Side-chain swaps in an antibody Fv against the protease Prp

The target is the ribosomal processing cysteine protease Prp from Lactobacillaceae.

Target sequence: MINACLFRKDSRLSGFELSGHADSGEYGQDIVCAAVSVLSINTINSLEKLAGVVLEKELDDLNGGFMKVSVDDSDLDDPKVQLLLESLELGLRDIEISYHEYIHVK

Starting heavy and light chains, each numbered sequentially: VH: QVQLQESGPGLVKPSQTLSLTCSFSGFSLSSFLYSEGWIRQPSGKGLEWLAHILFRILKSYNPSLKSRLTISKDTSKNQVSLKITSVTAADTAVYFCARMDLLERDIASWGQGTLVTVSS VL: DIQMTQSTSSLSASVGDRVTITCRASQSLFKNLNWYQQKPGKAVKLLIYWADNLESGVPSRFSGSGSGTDYTLTISSLQQEDFATYFCQQSSFLSWTFGQGTKLEIK

In silico complex, binder last:
Amino acid sequence: MINACLFRKDSRLSGFELSGHADSGEYGQDIVCAAVSVLSINTINSLEKLAGVVLEKELDDLNGGFMKVSVDDSDLDDPKVQLLLESLELGLRDIEISYHEYIHVK
Amino acid sequence: QVQLQESGPGLVKPSQTLSLTCSFSGFSLSSFLYSEGWIRQPSGKGLEWLAHILFRILKSYNPSLKSRLTISKDTSKNQVSLKITSVTAADTAVYFCARMDLLERDIASWGQGTLVTVSS
Amino acid sequence: DIQMTQSTSSLSASVGDRVTITCRASQSLFKNLNWYQQKPGKAVKLLIYWADNLESGVPSRFSGSGSGTDYTLTISSLQQEDFATYFCQQSSFLSWTFGQGTKLEIK
């Protein structure tokens, strides 16, 4: 099961955390893991390369099943930042609707 | 620390299937931040990408070799494997396994390489 | 399929020289281009990622630039240890196409 958590400060999205693994080899779990990975990585790349934001990232290189990303408070009012984080939330919740056995978004 | 170790037959006869295995230590192949693949280098020549696997399901192959290549990942053994069918002398090379960082889009982790010679 | 072309296969230079190595993609990239160094008998080493980001531990005399189809690696003041072969590589999620390499030799 993948756990996705969207962080907020007041009403503004401030980052996200992903944890869990698709280790079972179950086909539906592999699809969800691939979709979540592409969505989250594209969001990080877009924040850094398109919005010009420096991100705080915590990654678990040993297990590779944990990622925490935080946007500095000074960047939270940037419309590009909020749009990209809202786009991530939209995609993750869409996946959860169809694949609730494999992902929980909170 | 991540370590990658290639294992292969050393010598293969023409027309046979070449099988390669990469064993990973210090890292789980279940990661959604990394992918794994194979690159080869014939003696005195450049680097040629062969195959790339993401999440056991997303597989990509060098188009010029696609019909002869099969990549697979076994997360329980922490191994990535490559098969090349119908080998010829042109398949003689040092074979590297590698791990791509999907965030930085780079290959900072390479195996030491294993020489495979195709000869009768 | 994206082809990467390094038009110069070999380049001679002296210690202290400014050296530029070029790479061209058959299609426009979004700066997803890396540079690697390989010395005989040694492991391949990442130098530059995302066209212009210096990998940790790589000397600051190395720099990358470019956009679209045209990319360059620059060594501002060549050192003895910089004589090696240099490869460019495009890095999409699903493919890792390399240039042919440019061998940098002592003049």
């Amino acid at each position: 099961m993948i756990n996705a958590c969207l962080f907020r400060k007041d009403s503004r999205l401030s980052g996200f955390e992903l944890s869990g693994h698709a280790d079972s080899g179950e086909y539906g779990q592999d699809i969800v893991c691939a979709a979540v990975s592409v969505l989250s990585i594209n969001t990080i790349n877009s924040l850094e390369k398109l919005a010009g934001v420096v991100l705080e990232k915590e990654l678990d290189d040993l297990n590779g099943g944990f990622m925490k990303v935080s946007v500095d408070d000074s960047d939270l009012d940037d419309p590009k930042v909020q749009l990209l984080l809202e786009s991530l939330e939209l995609g993750l919740r869409d996946i959860e609707i169809s694949y609730h056995e494999y992902i929980h978004v909170k | 620390q991540v370590q990658l170790q290639e294992s292969g037959p050393g010598l293969v006869k023409p027309s046979q299937t070449l099988s390669l295995t990469c064993s990973f230590s210090g890292f789980s192949l279940s990661s959604f931040l990394y992918s794994e693949g194979w690159i080869r280098q014939p003696s005195g020549k450049g680097l040629e990408w062969l195959a790339h696997i993401l999440f056991r399901i997303l597989k990509s192959y060098n188009p010029s070799l696609k019909s002869r290549l099969t990549i697979s990942k076994d997360t329980s053994k922490n191994q990535v494997s490559l098969k090349i069918t119908s080998v010829t002398a042109a398949d003689t090379a040092v074979y590297f396994c590698a791990r791509m960082d999907l965030l930085e889009r780079d290959i900072a982790s390479w195996g030491q390489g294993t020489l495979v010679t195709v000869s009768s | 399929d994206i082809q990467m072309t390094q038009s110069t296969s070999s380049l001679s230079a002296s210690v202290g020289d400014r050296v530029t190595i070029t790479c061209r993609a058959s299609q426009s990239l979004f700066k997803n281009l890396n540079w690697y160094q390989q010395k005989p008998g040694k492991a391949v080493k990442l130098l530059i990622y995302w066209a212009d980001n210096l990998e940790s531990g790589v000397p600051s005399r190395f720099s990358g630039s470019g956009s679209g189809t045209d990319y360059t690696l620059t060594i501002s003041s060549l050192q003895q240890e910089d004589f090696a072969t240099y490869f460019c590589q495009q890095s999409s999620f699903l493919s890792w196409t390399f240039g042919q390499g440019t061998k940098l030799e002592i003049k």

All structures here are computer models, and the effects on binding are predicted from them, not measured.

Does heavy S30N+F32I cost any binding against the starting design, our first baseline? No, predicted binding holds. Heavy Asn30 hydrogen-bonds through its backbone to target His21, which serine rested against. Heavy Ile32 keeps target Leu18 and Ser37 but loses Cys33, Gly65 and Met67. The changes may offset each other. Only swaps that improve on the baseline are kept, so these are dropped.

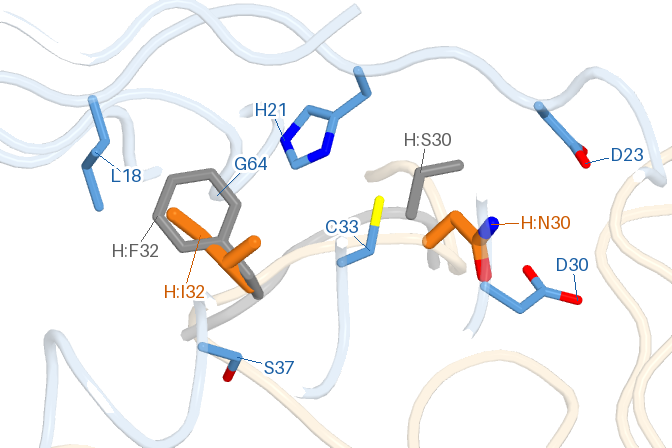
Heavy S30N+F32I near target Leu18, His21 and Ser37, with old side chains gray, new ones orange and target residues blue. In every panel, a dashed line is a polar contact in that particular model; only those that persist from model to model count as bonds in the text.

Is heavy S30N+I57V likely to make the binder stickier? Yes, it is predicted to be stickier, and it becomes the baseline. Heavy Val57 keeps target Tyr27 and Asp30 and adds Ile31, while heavy Asn30 only grazes the target's His21 loop. Heavy Phe55 and Arg56 also settle against target Asp30, suggesting a better-seated loop.

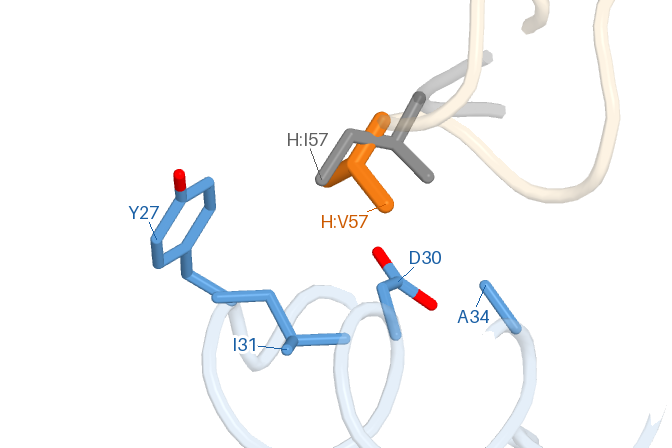
Heavy I57V beside target Tyr27, Asp30 and Ile31.

Imagine the baseline with heavy S28E+L54N. How would its affinity compare? Predicted affinity is lower. Heavy Glu28 lies more firmly against target Leu62 and Asn63, but polar heavy Asn54 gives up leucine's contact with target Ala34. Heavy Phe32 also loses its backbone hydrogen bond to target Ser37. These losses may outweigh the gains.

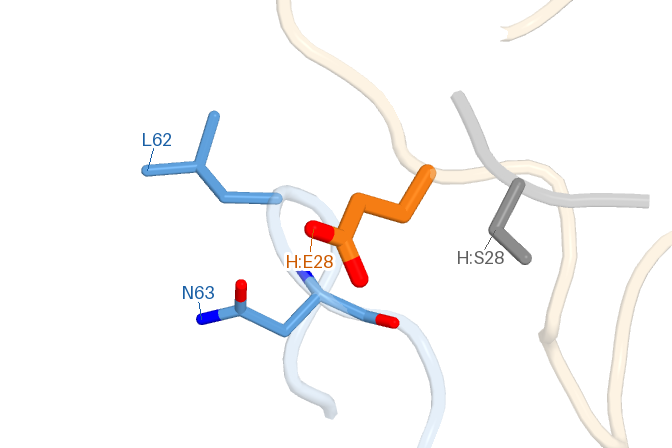
Heavy S28E beside target Leu62 and Asn63.

Suppose someone swaps in heavy R56Y+R99Q. Is that an upgrade? No, it is a predicted downgrade. Heavy Tyr56 still meets target Gly25 and Asp30, but cannot make arginine's salt bridge to Asp30. Heavy Gln99 loses a faint contact with target Asp61. Removing positive charge near these acids is a plausible cause.

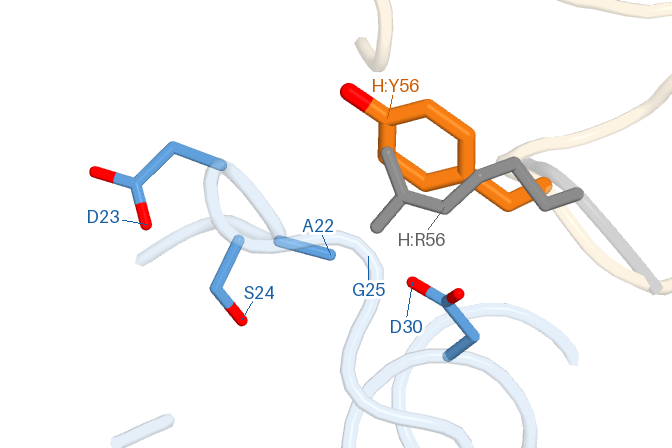
Heavy R56Y near target Gly25 and Asp30.

Does heavy G26A+L54E+F55V bind less or more avidly than the baseline? Less avidly, by prediction. Heavy Glu54 trades target Ala34 for a hydrogen bond to Ser37, and the smaller heavy Val55 loses Ala34 too. Heavy position 26 brushes target Leu62 either way. This part of the target helix may prefer a nonpolar cover.

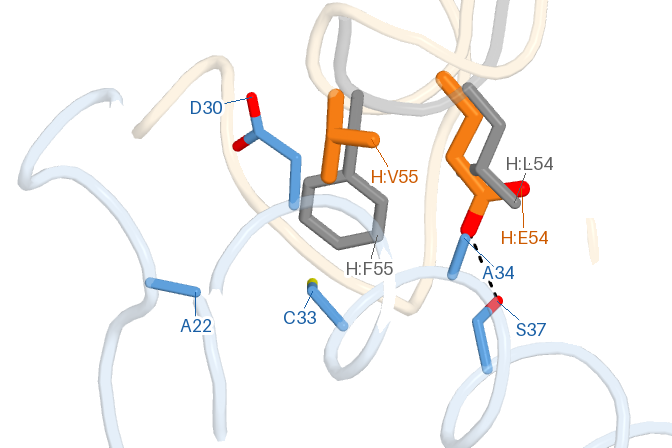
Heavy L54E+F55V near target Cys33, Ala34 and Ser37.

Does heavy N30Y+S31Q+F32S cost us anything? Yes, predicted binding weakens. Heavy Gln31 newly engages target Gly64 and the Asp60 backbone, while heavy position 30 stays loosely attached. Heavy Ser32 hydrogen-bonds to target Ser37 but probably cannot fill the ring's space among Ile2, Gly20 and Gly65.

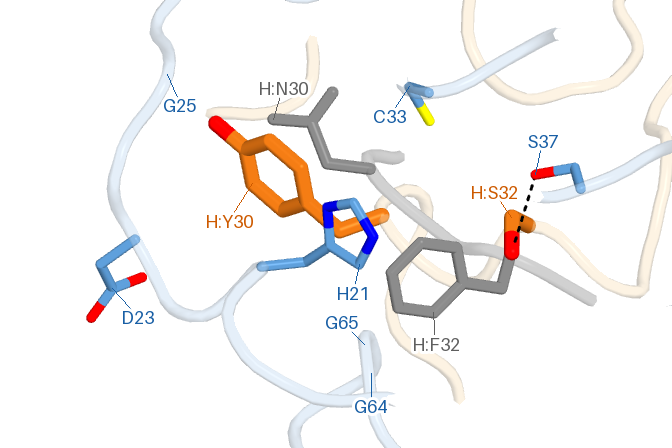
Heavy N30Y+F32S near target His21, Ser37 and Gly65.

Is heavy L54Q+R105I likely to make the binder stickier? No, it is expected to be less sticky. Heavy Gln54 exchanges target Ala34 for a hydrogen bond to Ser37. Nonpolar heavy Ile105 loses arginine's hydrogen bond to target Asn45. Heavy Arg56 also lets go of target Asp30, so several losses could contribute.

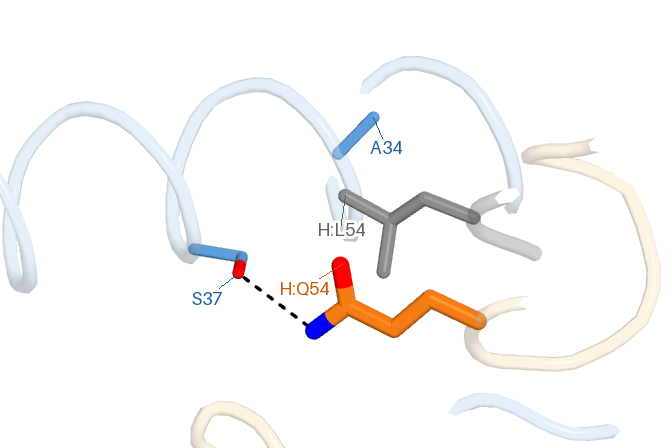
Heavy L54Q beside target Ala34 and Ser37.

Picture the baseline with heavy N30S+A108D. How would its affinity compare? Computed affinity is lower. Heavy Ser30 rests on target Ala22 and hydrogen-bonds to its backbone, where asparagine only skimmed the surface. Heavy position 108 has no lasting target contact either way. The contacts do not readily explain this round.

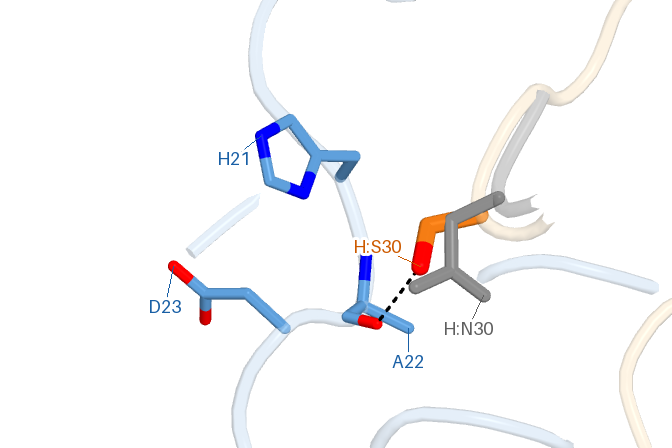
Heavy N30S near target His21, Ala22 and Asp23.

Would swapping in heavy R56Q+V57I+L102F be an upgrade? No, it is a large predicted downgrade. Heavy Gln56 loses the salt bridge to target Asp30, heavy Ile57 loses target Tyr27, and bulkier heavy Phe102 merely keeps target Ile41. Heavy Phe32 also loses its bond to target Ser37. The size of the drop may reflect several losses adding up.

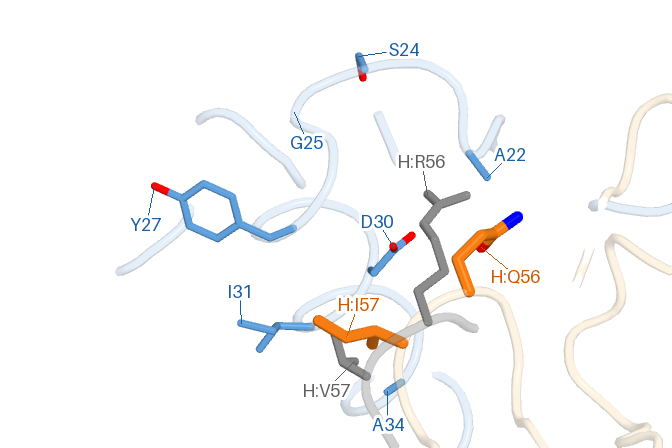
Heavy R56Q+V57I near target Tyr27, Asp30 and Ile31.

Does heavy S28N+R105N bind less or more avidly? It is modelled to bind less avidly. Heavy Asn28, like serine, only brushes the target loop around Leu62. Heavy Asn105 loses the hydrogen bond to target Asn45. Asparagine can form such bonds, so arginine's length or charge may be what matters.

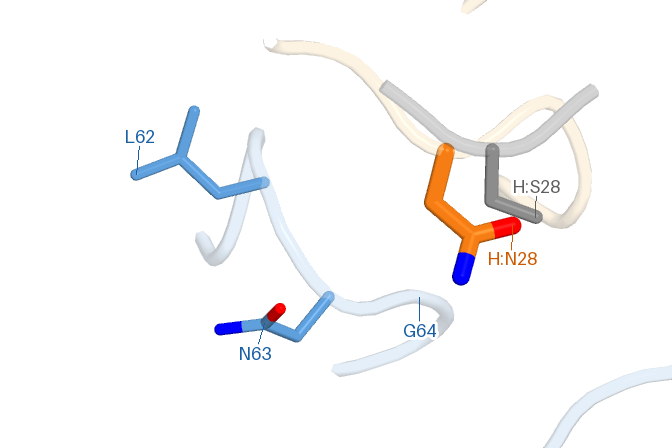
Heavy S28N near target Leu62, Asn63 and Gly64.

Does heavy F32M+R105L cost any binding? Yes, a loss is predicted. Flexible heavy Met32 holds target Ser37 but lacks the ring's contacts with Ile2, Gly20 and Gly65, and heavy Leu105 drops the bond to target Asn45. New contacts with target Asp23 apparently fail to compensate.

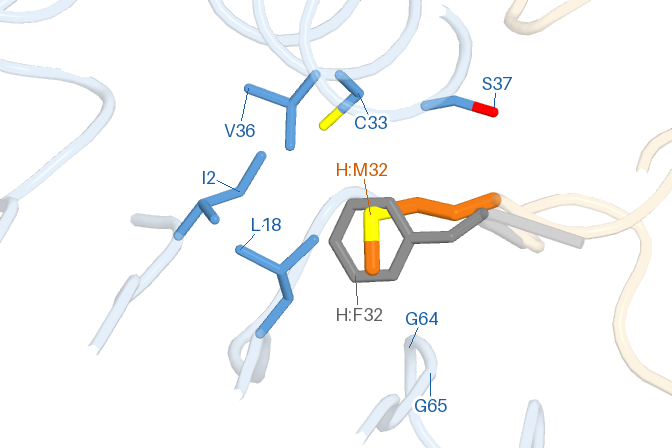
Heavy F32M near target Ile2, Ser37 and Gly65.

Is heavy S28F+L33E+R99N likely to be stickier? No, it is predicted to be less sticky. Heavy Glu33 keeps target Leu59, loses Met67 and brings negative charge close to Asp61. Heavy Asn99 removes a positive charge near that same aspartate. Repulsion may outweigh heavy Phe28's new backbone bond with target Leu62.

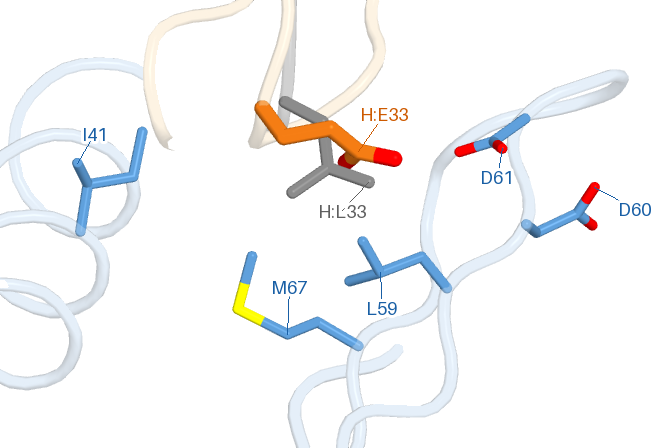
Heavy L33E near target Leu59, Asp61 and Met67.

Imagine adding heavy L102Y + light F30L. How would affinity compare? Predicted affinity is lower. Heavy Tyr102 meets target Ile41 as leucine did, and light position 30 has no firm hold on the target either way. Heavy Phe32 loses target Ile2 and heavy Phe55 loses target Asp30, but the cause is unclear.

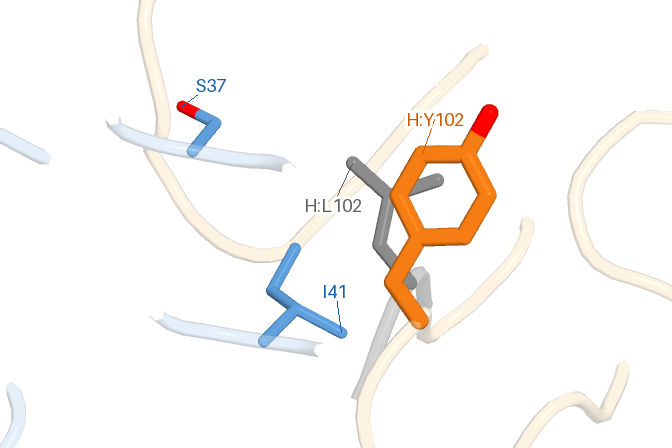
Heavy L102Y beside target Ser37 and Ile41.

Suppose someone swaps in heavy L33I + light F30L. Is that an upgrade? Yes, a predicted upgrade, and both swaps join the baseline. Heavy Ile33 keeps target Leu59 and Met67 and adds Ile41, so its branching may suit this hydrophobic patch. Heavy Ser28 and Asn30 gain backbone bonds with target Asp61 and Gly65, respectively. Light Leu30 remains unengaged, though an indirect contribution is possible.

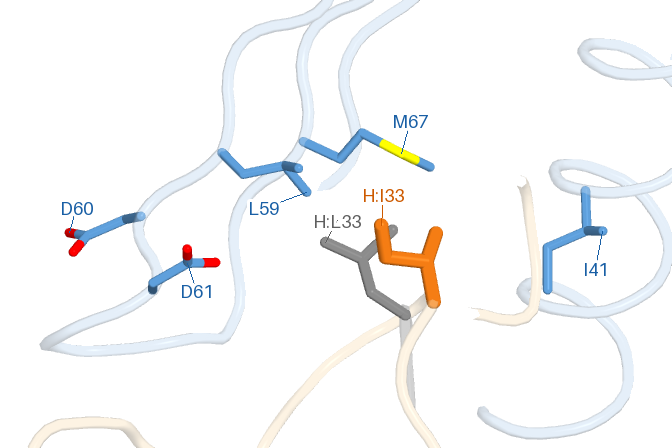
Heavy L33I among target Ile41, Leu59 and Met67.

Does heavy N30T+R99K + light W50Q bind less or more avidly? About equally, by prediction. Heavy Thr30 keeps the backbone bond with target Gly65 but loses asparagine's bonds to His21. Heavy Lys99 newly grazes target Asp61, and light Gln50 loosens the contact with target Lys49. The lost contacts may be dispensable or compensated.

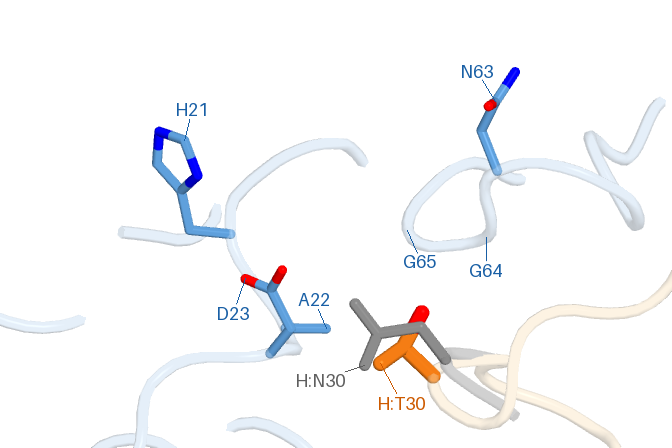
Heavy N30T near target His21 and Gly65.

Does heavy S35A+L103I + light N53P cost us anything? No, it gains predicted binding and becomes the baseline. Heavy Ile103 keeps target Ile41, Ile44 and its backbone bond to Asn45, but loses Lys57. The other swapped positions make no lasting target contact, and heavy Arg56 loses its salt bridge. The contacts do not explain the gain.

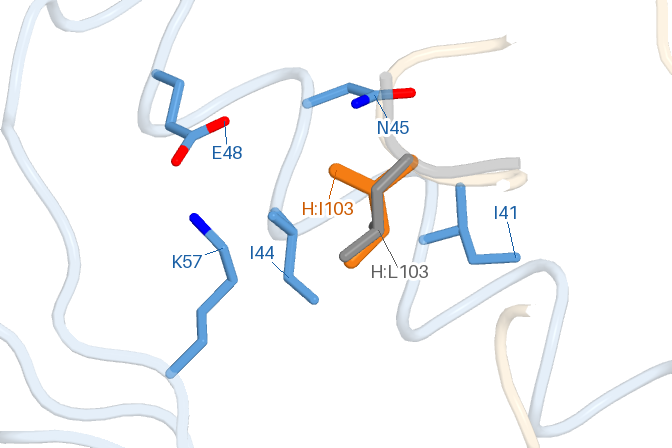
Heavy L103I near target Ile41, Ile44 and Asn45.

Is heavy S28K+F32Y+F55I likely to be stickier? No, predicted binding is about unchanged. Heavy Lys28 preserves serine's contacts. Heavy Tyr32 adds a hydrogen bond to the target Ser19 backbone but loses Ile2 and Met67. Heavy Ile55 shifts from target Ala34, Ser37 and Val38 to Asp30 and Cys33. These trades may cancel.

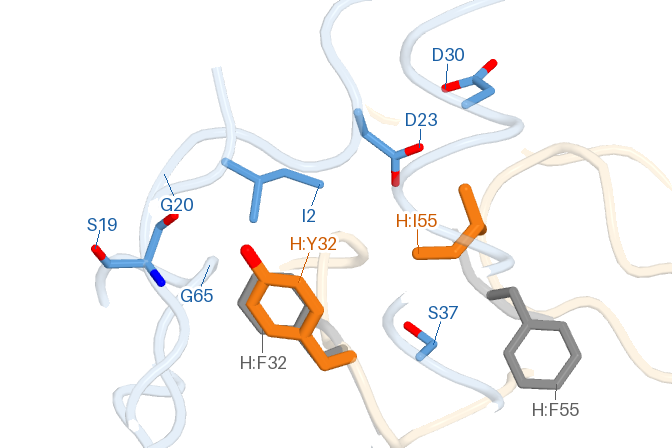
Heavy F32Y+F55I near target Ser19, Asp30 and Ser37.

Picture the baseline with heavy G26D+N30Y + light F93L. How would affinity compare? Computed affinity is comparable. Heavy Asp26 still only grazes target Leu62, heavy Tyr30 adds target Ala22 and Cys33, and light Leu93 adds target Val38 to Ile41. Extra contacts alone evidently do not guarantee a predicted gain.

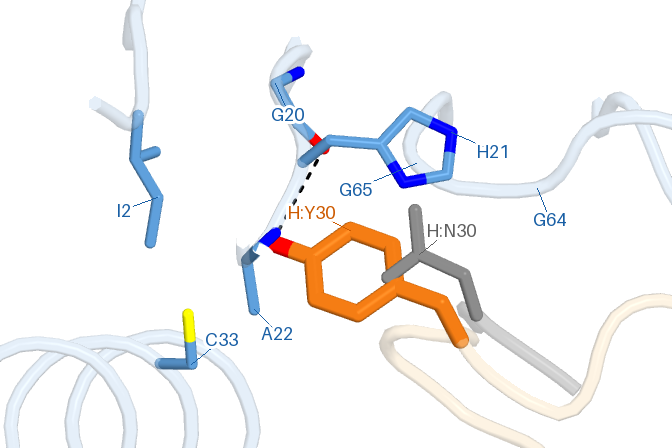
Heavy N30Y near target His21, Ala22, Cys33 and Gly65.

The best design carries heavy S30N+L33I+S35A+I57V+L103I and light F30L+N53P. It is predicted to bind far better than the start, with a confidently modelled interface.

Final sequence: VH: QVQLQESGPGLVKPSQTLSLTCSFSGFSLNSFIYAEGWIRQPSGKGLEWLAHILFRVLKSYNPSLKSRLTISKDTSKNQVSLKITSVTAADTAVYFCARMDLIERDIASWGQGTLVTVSS VL: DIQMTQSTSSLSASVGDRVTITCRASQSLLKNLNWYQQKPGKAVKLLIYWADPLESGVPSRFSGSGSGTDYTLTISSLQQEDFATYFCQQSSFLSWTFGQGTKLEIK

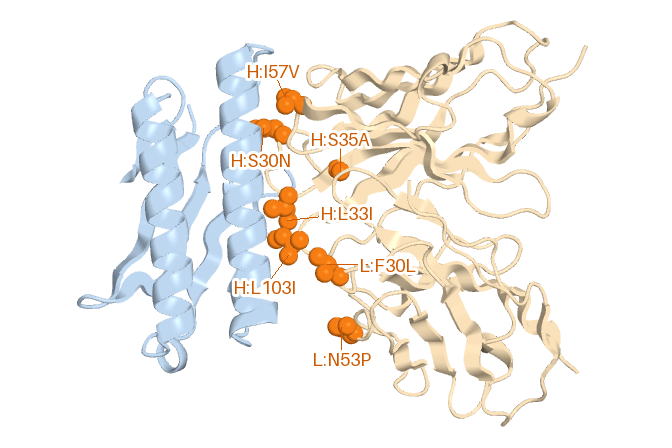
The final complex, with the target pale blue, the binder pale orange and changed side chains as orange spheres.

The predictions favor a largely hydrophobic, heavy-chain interface, though no swap is tested alone. Heavy position 32 suits phenylalanine against target Leu18, Phe66 and Met67, with tyrosine or isoleucine tolerated. Branched nonpolar side chains suit heavy 33 at target Leu59 and Met67, heavy 57 at target Asp30, and heavy 102 and 103 at target Ile41. Heavy Phe55 covers the target helix around Ala34, heavy Arg105 reaches target Asn45, and heavy 28 and 30 supply backbone bonds with varied side chains.

The predictions disfavor designs with polar residues at heavy 54, an acid at heavy 33, serine or methionine at heavy 32, aromatic rings at heavy 102, or the tested replacements for heavy Arg56 and Arg105.